Side-chain changes in a nanobody designed against a response regulator

The starting design was a 126-residue nanobody (VHH), modelled with all three CDRs against a patch of loop, strand and helix on its target, a response regulator. Nothing was tested in the lab: the structures and all effects on binding were computed predictions.

Target sequence: MKSYKYIDVLIAEDDYLVSKMIRGKLEQTGFTIVGEAADGRQAVDMTLLMQPDVVLMDIEMPTMGGLEAAEEIQRNAPTPVVILTAYDTPELIVKASEVGVGAYLRKPPHARDLESAITVALARFGDLMEMARLNEALQQSNAELQTALNQIQTLKGLLPICAQCKKIRDDKGYWHEVEVYIREHSDADFSHGLCPHCLRALYPDFYSGTG

Starting nanobody: EVQLVESGGGLVQPGGSLRLSCAASGFTISSYKMSWVRQAPGKGLEWIGRITTRGYKRYNPSLKSLVTISRDNSKNTLYLQMNSLRAEDTATYYCAREFPYGRGRPERLEDFMDYWGQGTTVTVSS

Numbering is sequential along each chain, with no antibody scheme, and residues belong to the nanobody unless marked as the target's. At the start, K33 and R50 paired with an acidic patch formed by target D8 and D53, while CDR2 hydrogen-bonded to target Q51. CDR3 lay across target Y6 and I7 and the helix carrying target L122 and M129. Each trial was built on and compared with the best design so far, the incumbent.

Trial 1 was L109->Y in CDR3. The leucine rested against target Y6 and hydrogen-bonded to it through its own backbone. The mutation was predicted to impair binding and was dropped. No reliable pose emerged, so it is only a guess that tyrosine was too bulky beside the target's ring.

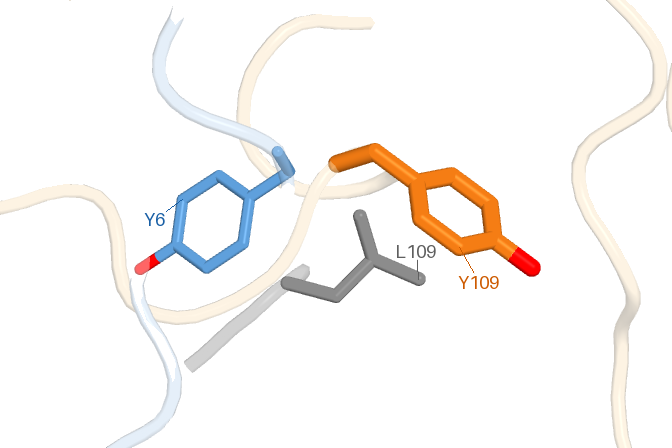
L109->Y beside target Y6, with the old side chain in gray, the new one in orange and target residues in blue. Dashes in these pictures mark polar contacts in a single prediction; the discussion ignores those that don't recur across predictions.

Trial 2 combined Y56->L/R58->L in CDR2, where Y56 touched target M50 and R58 lay across target D8, T32 and V34. The modelled interaction got much weaker, and the variant could not be placed with confidence. Losing either the aromatic ring or the positive charge near target D8 could have been responsible.

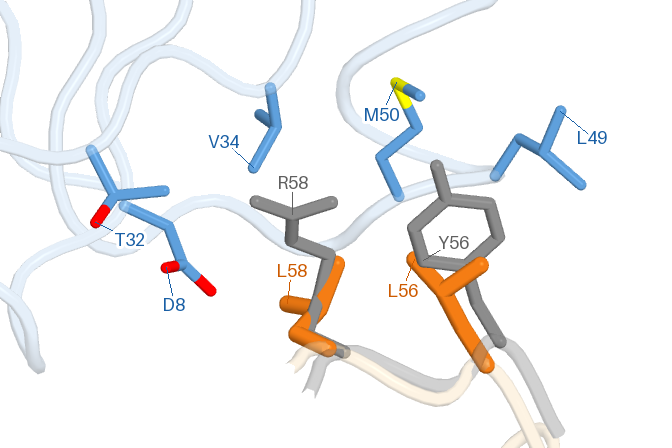
Y56->L/R58->L with target D8, T32, V34, L49 and M50.

In trial 3, P106->V replaced a CDR3 proline that sat against target L122. This was predicted to be harmless but no help, so the incumbent stayed. Valine kept the same contact, suggesting that another small nonpolar residue could do the job. R105 also ceased to sit near the like-charged target K2, with no evident benefit.

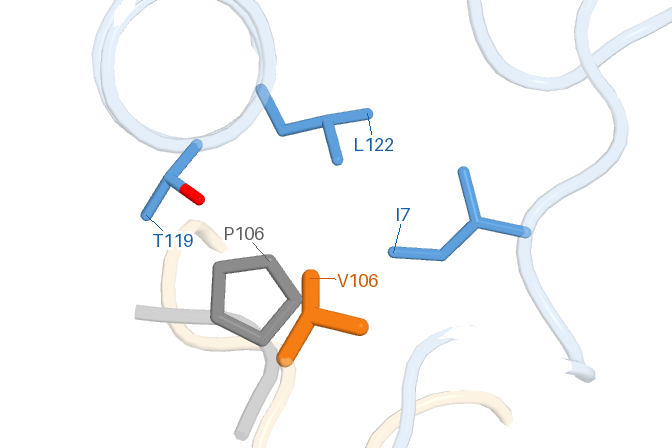
P106->V with target I7, T119 and L122.

Trial 4 changed the flanking residues, R105->K/E107->Q. R105 touched target T119 and lay near target K2, while E107 only grazed target K2 and Y6. Predicted binding was essentially unchanged, and neither mutation was kept. K105 brushed target A123, Q107 brushed target Y6, and Y101 picked up target F125. Neither original side chain appeared essential.

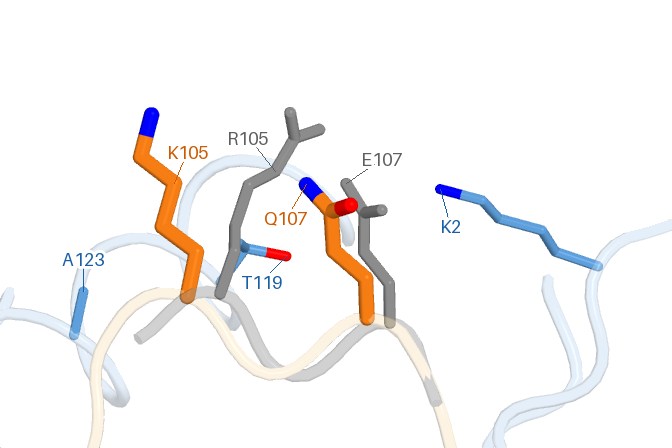
R105->K/E107->Q with target K2, T119 and A123.

Trial 5 paired T52->Y/R108->I. In CDR2, T52 was hydrogen-bonded to and nestled against target Q51, whereas R108 in CDR3 hardly reached target Y6. The variant underperformed the incumbent by a wide margin in silico and gave no dependable pose. A large ring crowding the threonine's site is a plausible cause, though the two mutations were not separated.

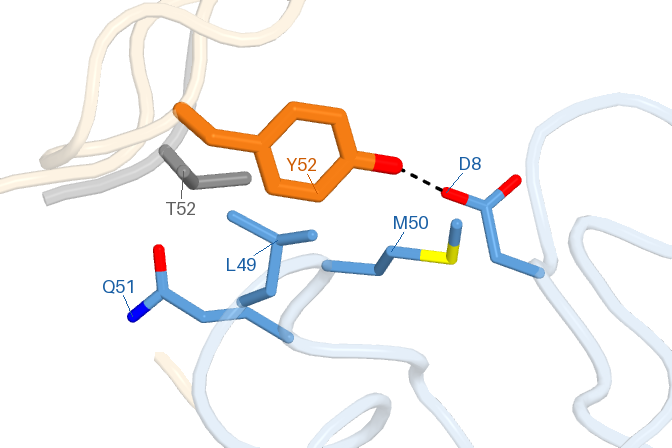
T52->Y with target D8, L49, M50 and Q51.

Trial 6, E107->D, shortened the CDR3 acid that skimmed target K2 and Y6. It was predicted to improve binding, and the variant became the incumbent. D107 settled against target K2 and Y4. Elsewhere, framework W47 reached target K5, Y101 reached target F125, R103 formed a salt bridge with target E130, and R105 was no longer close to target K2. The shorter side chain may have let this version of the loop seat more closely.

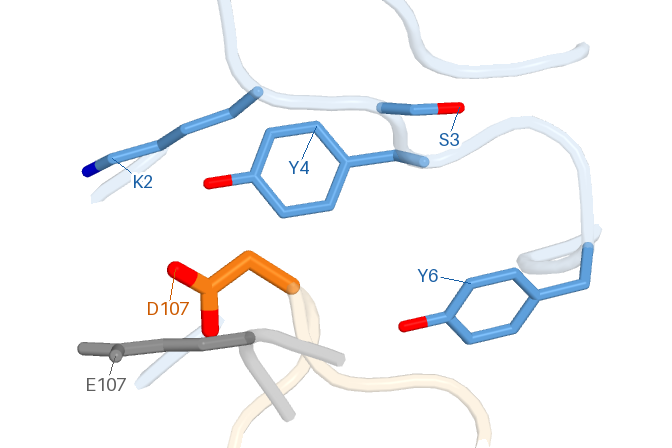
E107->D with target K2, S3, Y4 and Y6.

Trial 7 was K33->R in CDR1. The lysine lay against target Q51, hydrogen-bonded to that residue's backbone and formed a salt bridge with target D53. The modelled interaction got stronger, so R33 was carried forward alongside D107. Arginine made the same contacts, while Y101 and R103 lost theirs with target E130. The contacts therefore did not explain the gain, although arginine's broad, flat head may bridge a carbonyl and a carboxylate with better geometry.

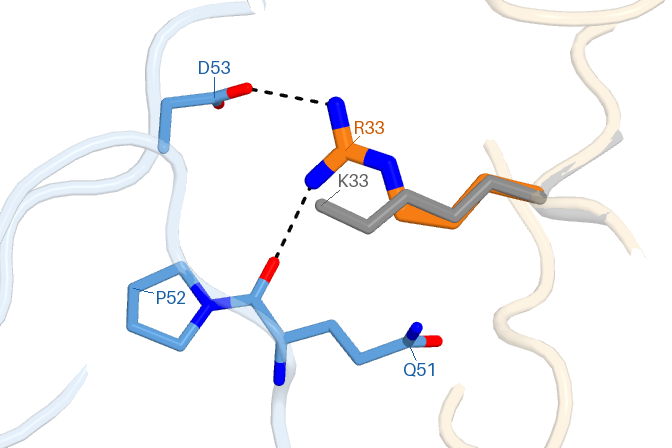
K33->R with target Q51, P52 and D53.

In trial 8, R50->L replaced a CDR2 arginine that formed a salt bridge with target D8 and a hydrogen bond to the backbone of target Y6. The mutation was predicted to be very harmful. Leucine found no lasting partner, and R58 came away from target T32. R33 gained a salt bridge with target D8, but that apparently could not replace a long, charged side chain at position 50.

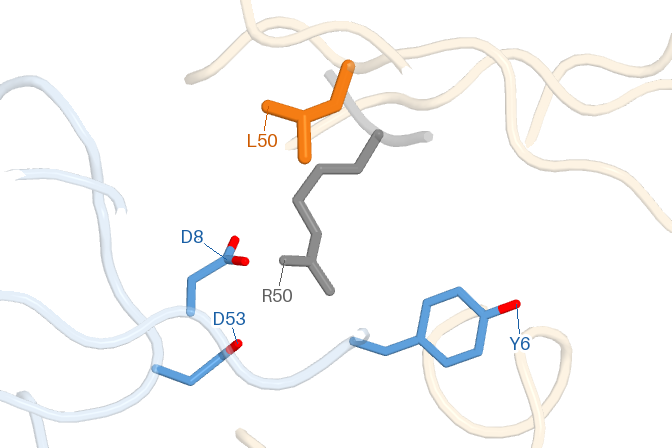
R50->L with target Y6, D8 and D53.

Trial 9 tested R54->W in CDR2, where the incumbent's arginine leaned on target L48. Predicted binding fell sharply, and arginine stayed. Tryptophan touched the same residue, so the contacts offered no explanation. Perhaps a rigid, bulky ring fitted this spot less well than a flexible polar chain.

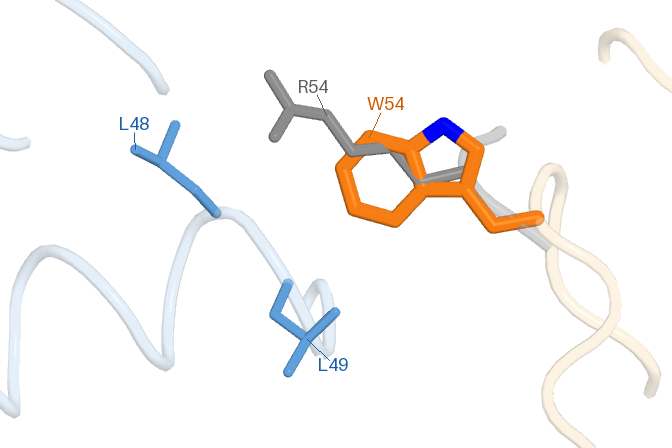
R54->W with target L48 and L49.

Trial 10 was T52->S/T53->Q. Both CDR2 threonines sat against target Q51, and T53 hydrogen-bonded to it through both backbone and side chain. The pair underperformed in silico and was set aside. Q53 kept the backbone bond but lost the side-chain one, while S52 and the R54 backbone gained bonds to target Q51, and R54 also bonded to the backbone of target L48. The threonines' compact fit may have mattered more than the added bonds, but neither mutation could be blamed alone.

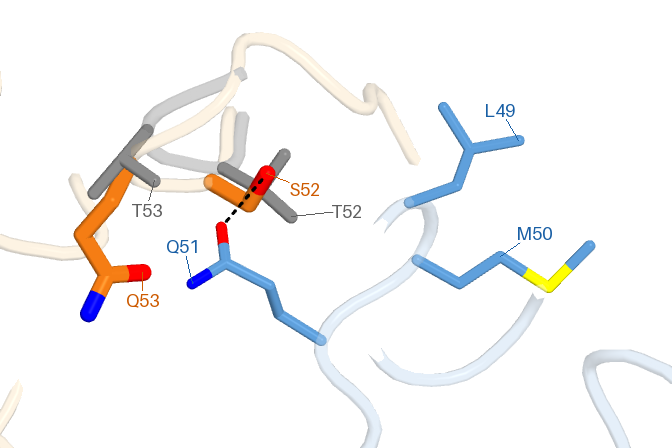
T52->S/T53->Q with target L49, M50 and Q51.

Trial 11 joined R54->Q/F112->Y. R54 contacted target L48, and F112 in CDR3 covered target Y6 and I7. The variant came out level with the incumbent in silico and was not adopted. Q54 made only glancing contact with target L48, L49 and Q51, while Y112 kept the phenylalanine's partners and added target D53. Both changes seemed tolerable, unless their effects cancelled.

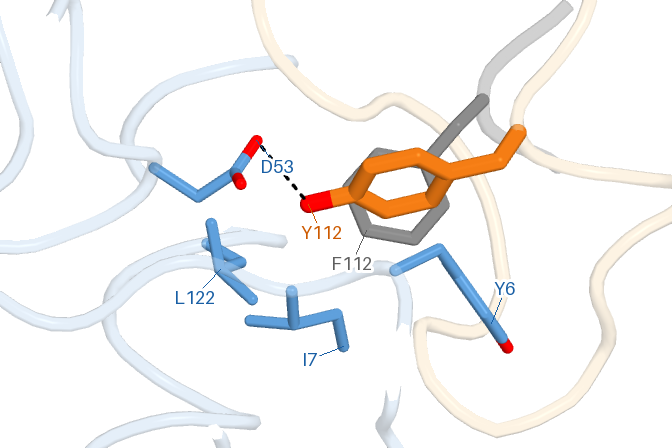
F112->Y with target Y6, I7, D53 and L122.

Trial 12, F112->D, put a small acid in place of that same ring over target Y6 and I7. The modelled interaction got weaker. Aspartate still touched target Y6 and even hydrogen-bonded to it, but no longer reached target I7. Together with the tyrosine result, this suggested that the site favored aromatic cover, and a negative charge near target D53 may have added to the cost.

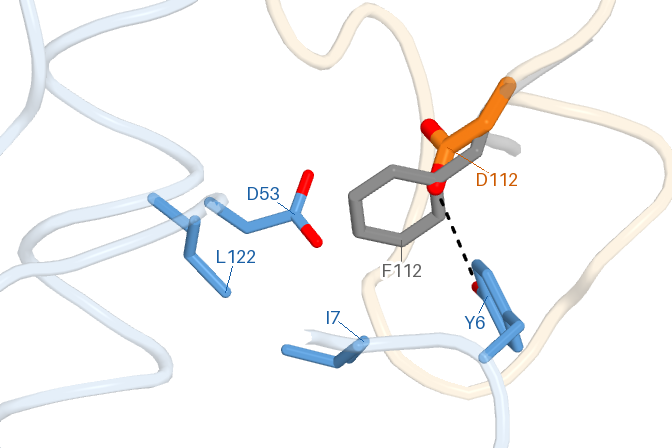
F112->D with target Y6, I7, D53 and L122.

In trial 13, F99->N changed a CDR3 residue that had no consistent contact with the target. It was predicted to be neutral, and F99 remained. Asparagine found no partner either, which probably explains why such a different side chain mattered so little.

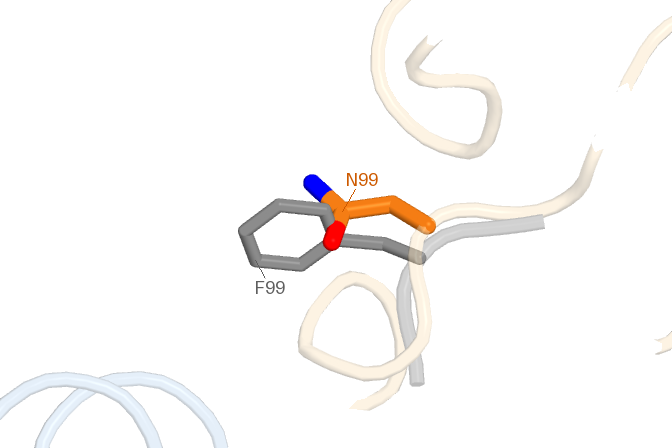
F99->N, with no target residue near enough to be drawn.

Trial 14 was G102->D, at a CDR3 glycine that just brushed target L122. The modelled interaction held about steady, leaving the incumbent in place. Aspartate made no persistent contact and may simply have faced solvent. W47 lost its contact with target Y6, and R58 its packing against target D8 and T32, at no apparent cost.

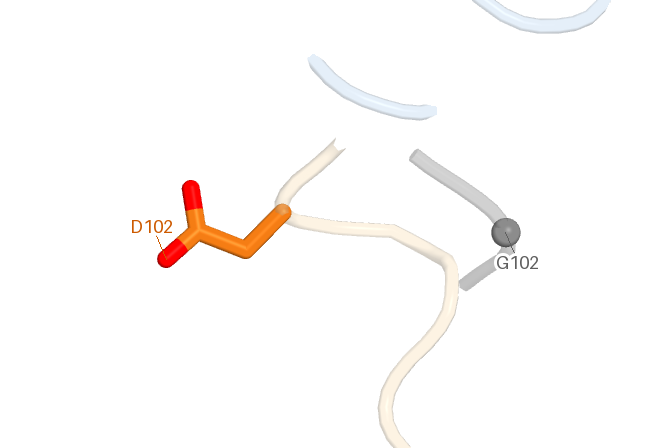
G102->D, with the old nanobody overlaid on the new pose and no target residue near enough to be drawn.

Trial 15 combined R105->Q/D107->E in CDR3. In the incumbent, R105 had no stable partner and D107 rested against target K2. The pair was predicted to be helpful and was kept. The pose shifted, with Q105 meeting target T119 and E107 both touching target K2 and forming a salt bridge with it. The same W47 and R58 packing was lost as in trial 14. Aspartate had been preferred while position 105 was arginine, so the better acid may depend on its neighbor, though neither mutation was isolated here.

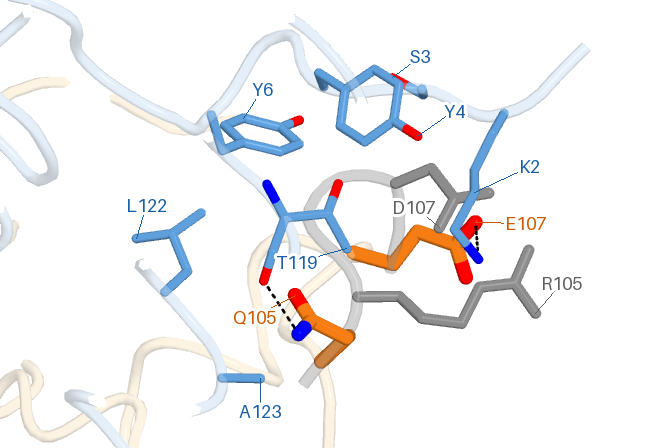
R105->Q/D107->E with target K2, Y4, Y6, T119 and L122 among the residues drawn.

The trial 15 variant was the best overall: EVQLVESGGGLVQPGGSLRLSCAASGFTISSYRMSWVRQAPGKGLEWIGRITTRGYKRYNPSLKSLVTISRDNSKNTLYLQMNSLRAEDTATYYCAREFPYGRGQPERLEDFMDYWGQGTTVTVSS

With position 107 back at glutamate, it differed from the start only by K33->R/R105->Q. It far outperformed the starting design in silico, and its interface was predicted with confidence.

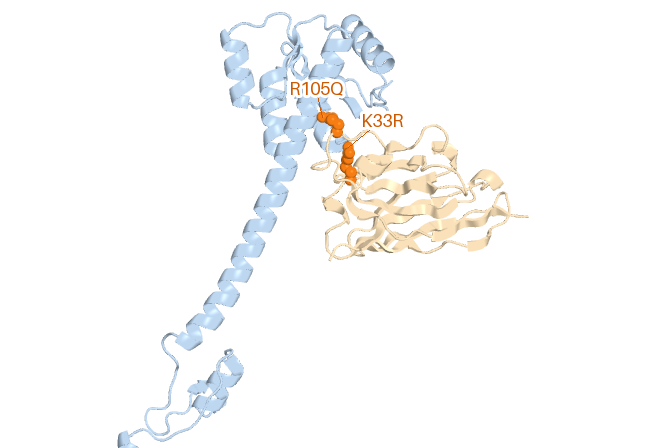
The final complex, with the target in pale blue, the nanobody in pale orange and side chains that differ from the start as orange spheres.

Against this target, the predictions favored positive charge facing target D8 and D53, supplied by arginines at 33, 50 and 58. They favored compact threonines at 52 and 53 around target Q51, with Y56 over target L49 and M50, although positions 52, 53, 56 and 58 were only tested in pairs. Position 54 suited a flexible polar chain, and the surface at target Y6 and I7 suited leucine at 109 and an aromatic ring at 112. Near target T119 and K2, the best combination was a neutral glutamine at 105 with an acid at 107. Y101 covered target F125, G126 and M129 but was never varied, while 99, 102 and 106 accepted the substitutions tried.

The changes to avoid, by these predictions, were leucine at 50, tryptophan at 54, tyrosine at 109 and aspartate at 112, along with the pairs Y56->L/R58->L, T52->Y/R108->I and T52->S/T53->Q. Every large predicted loss involved CDR2, making it the region to change most cautiously.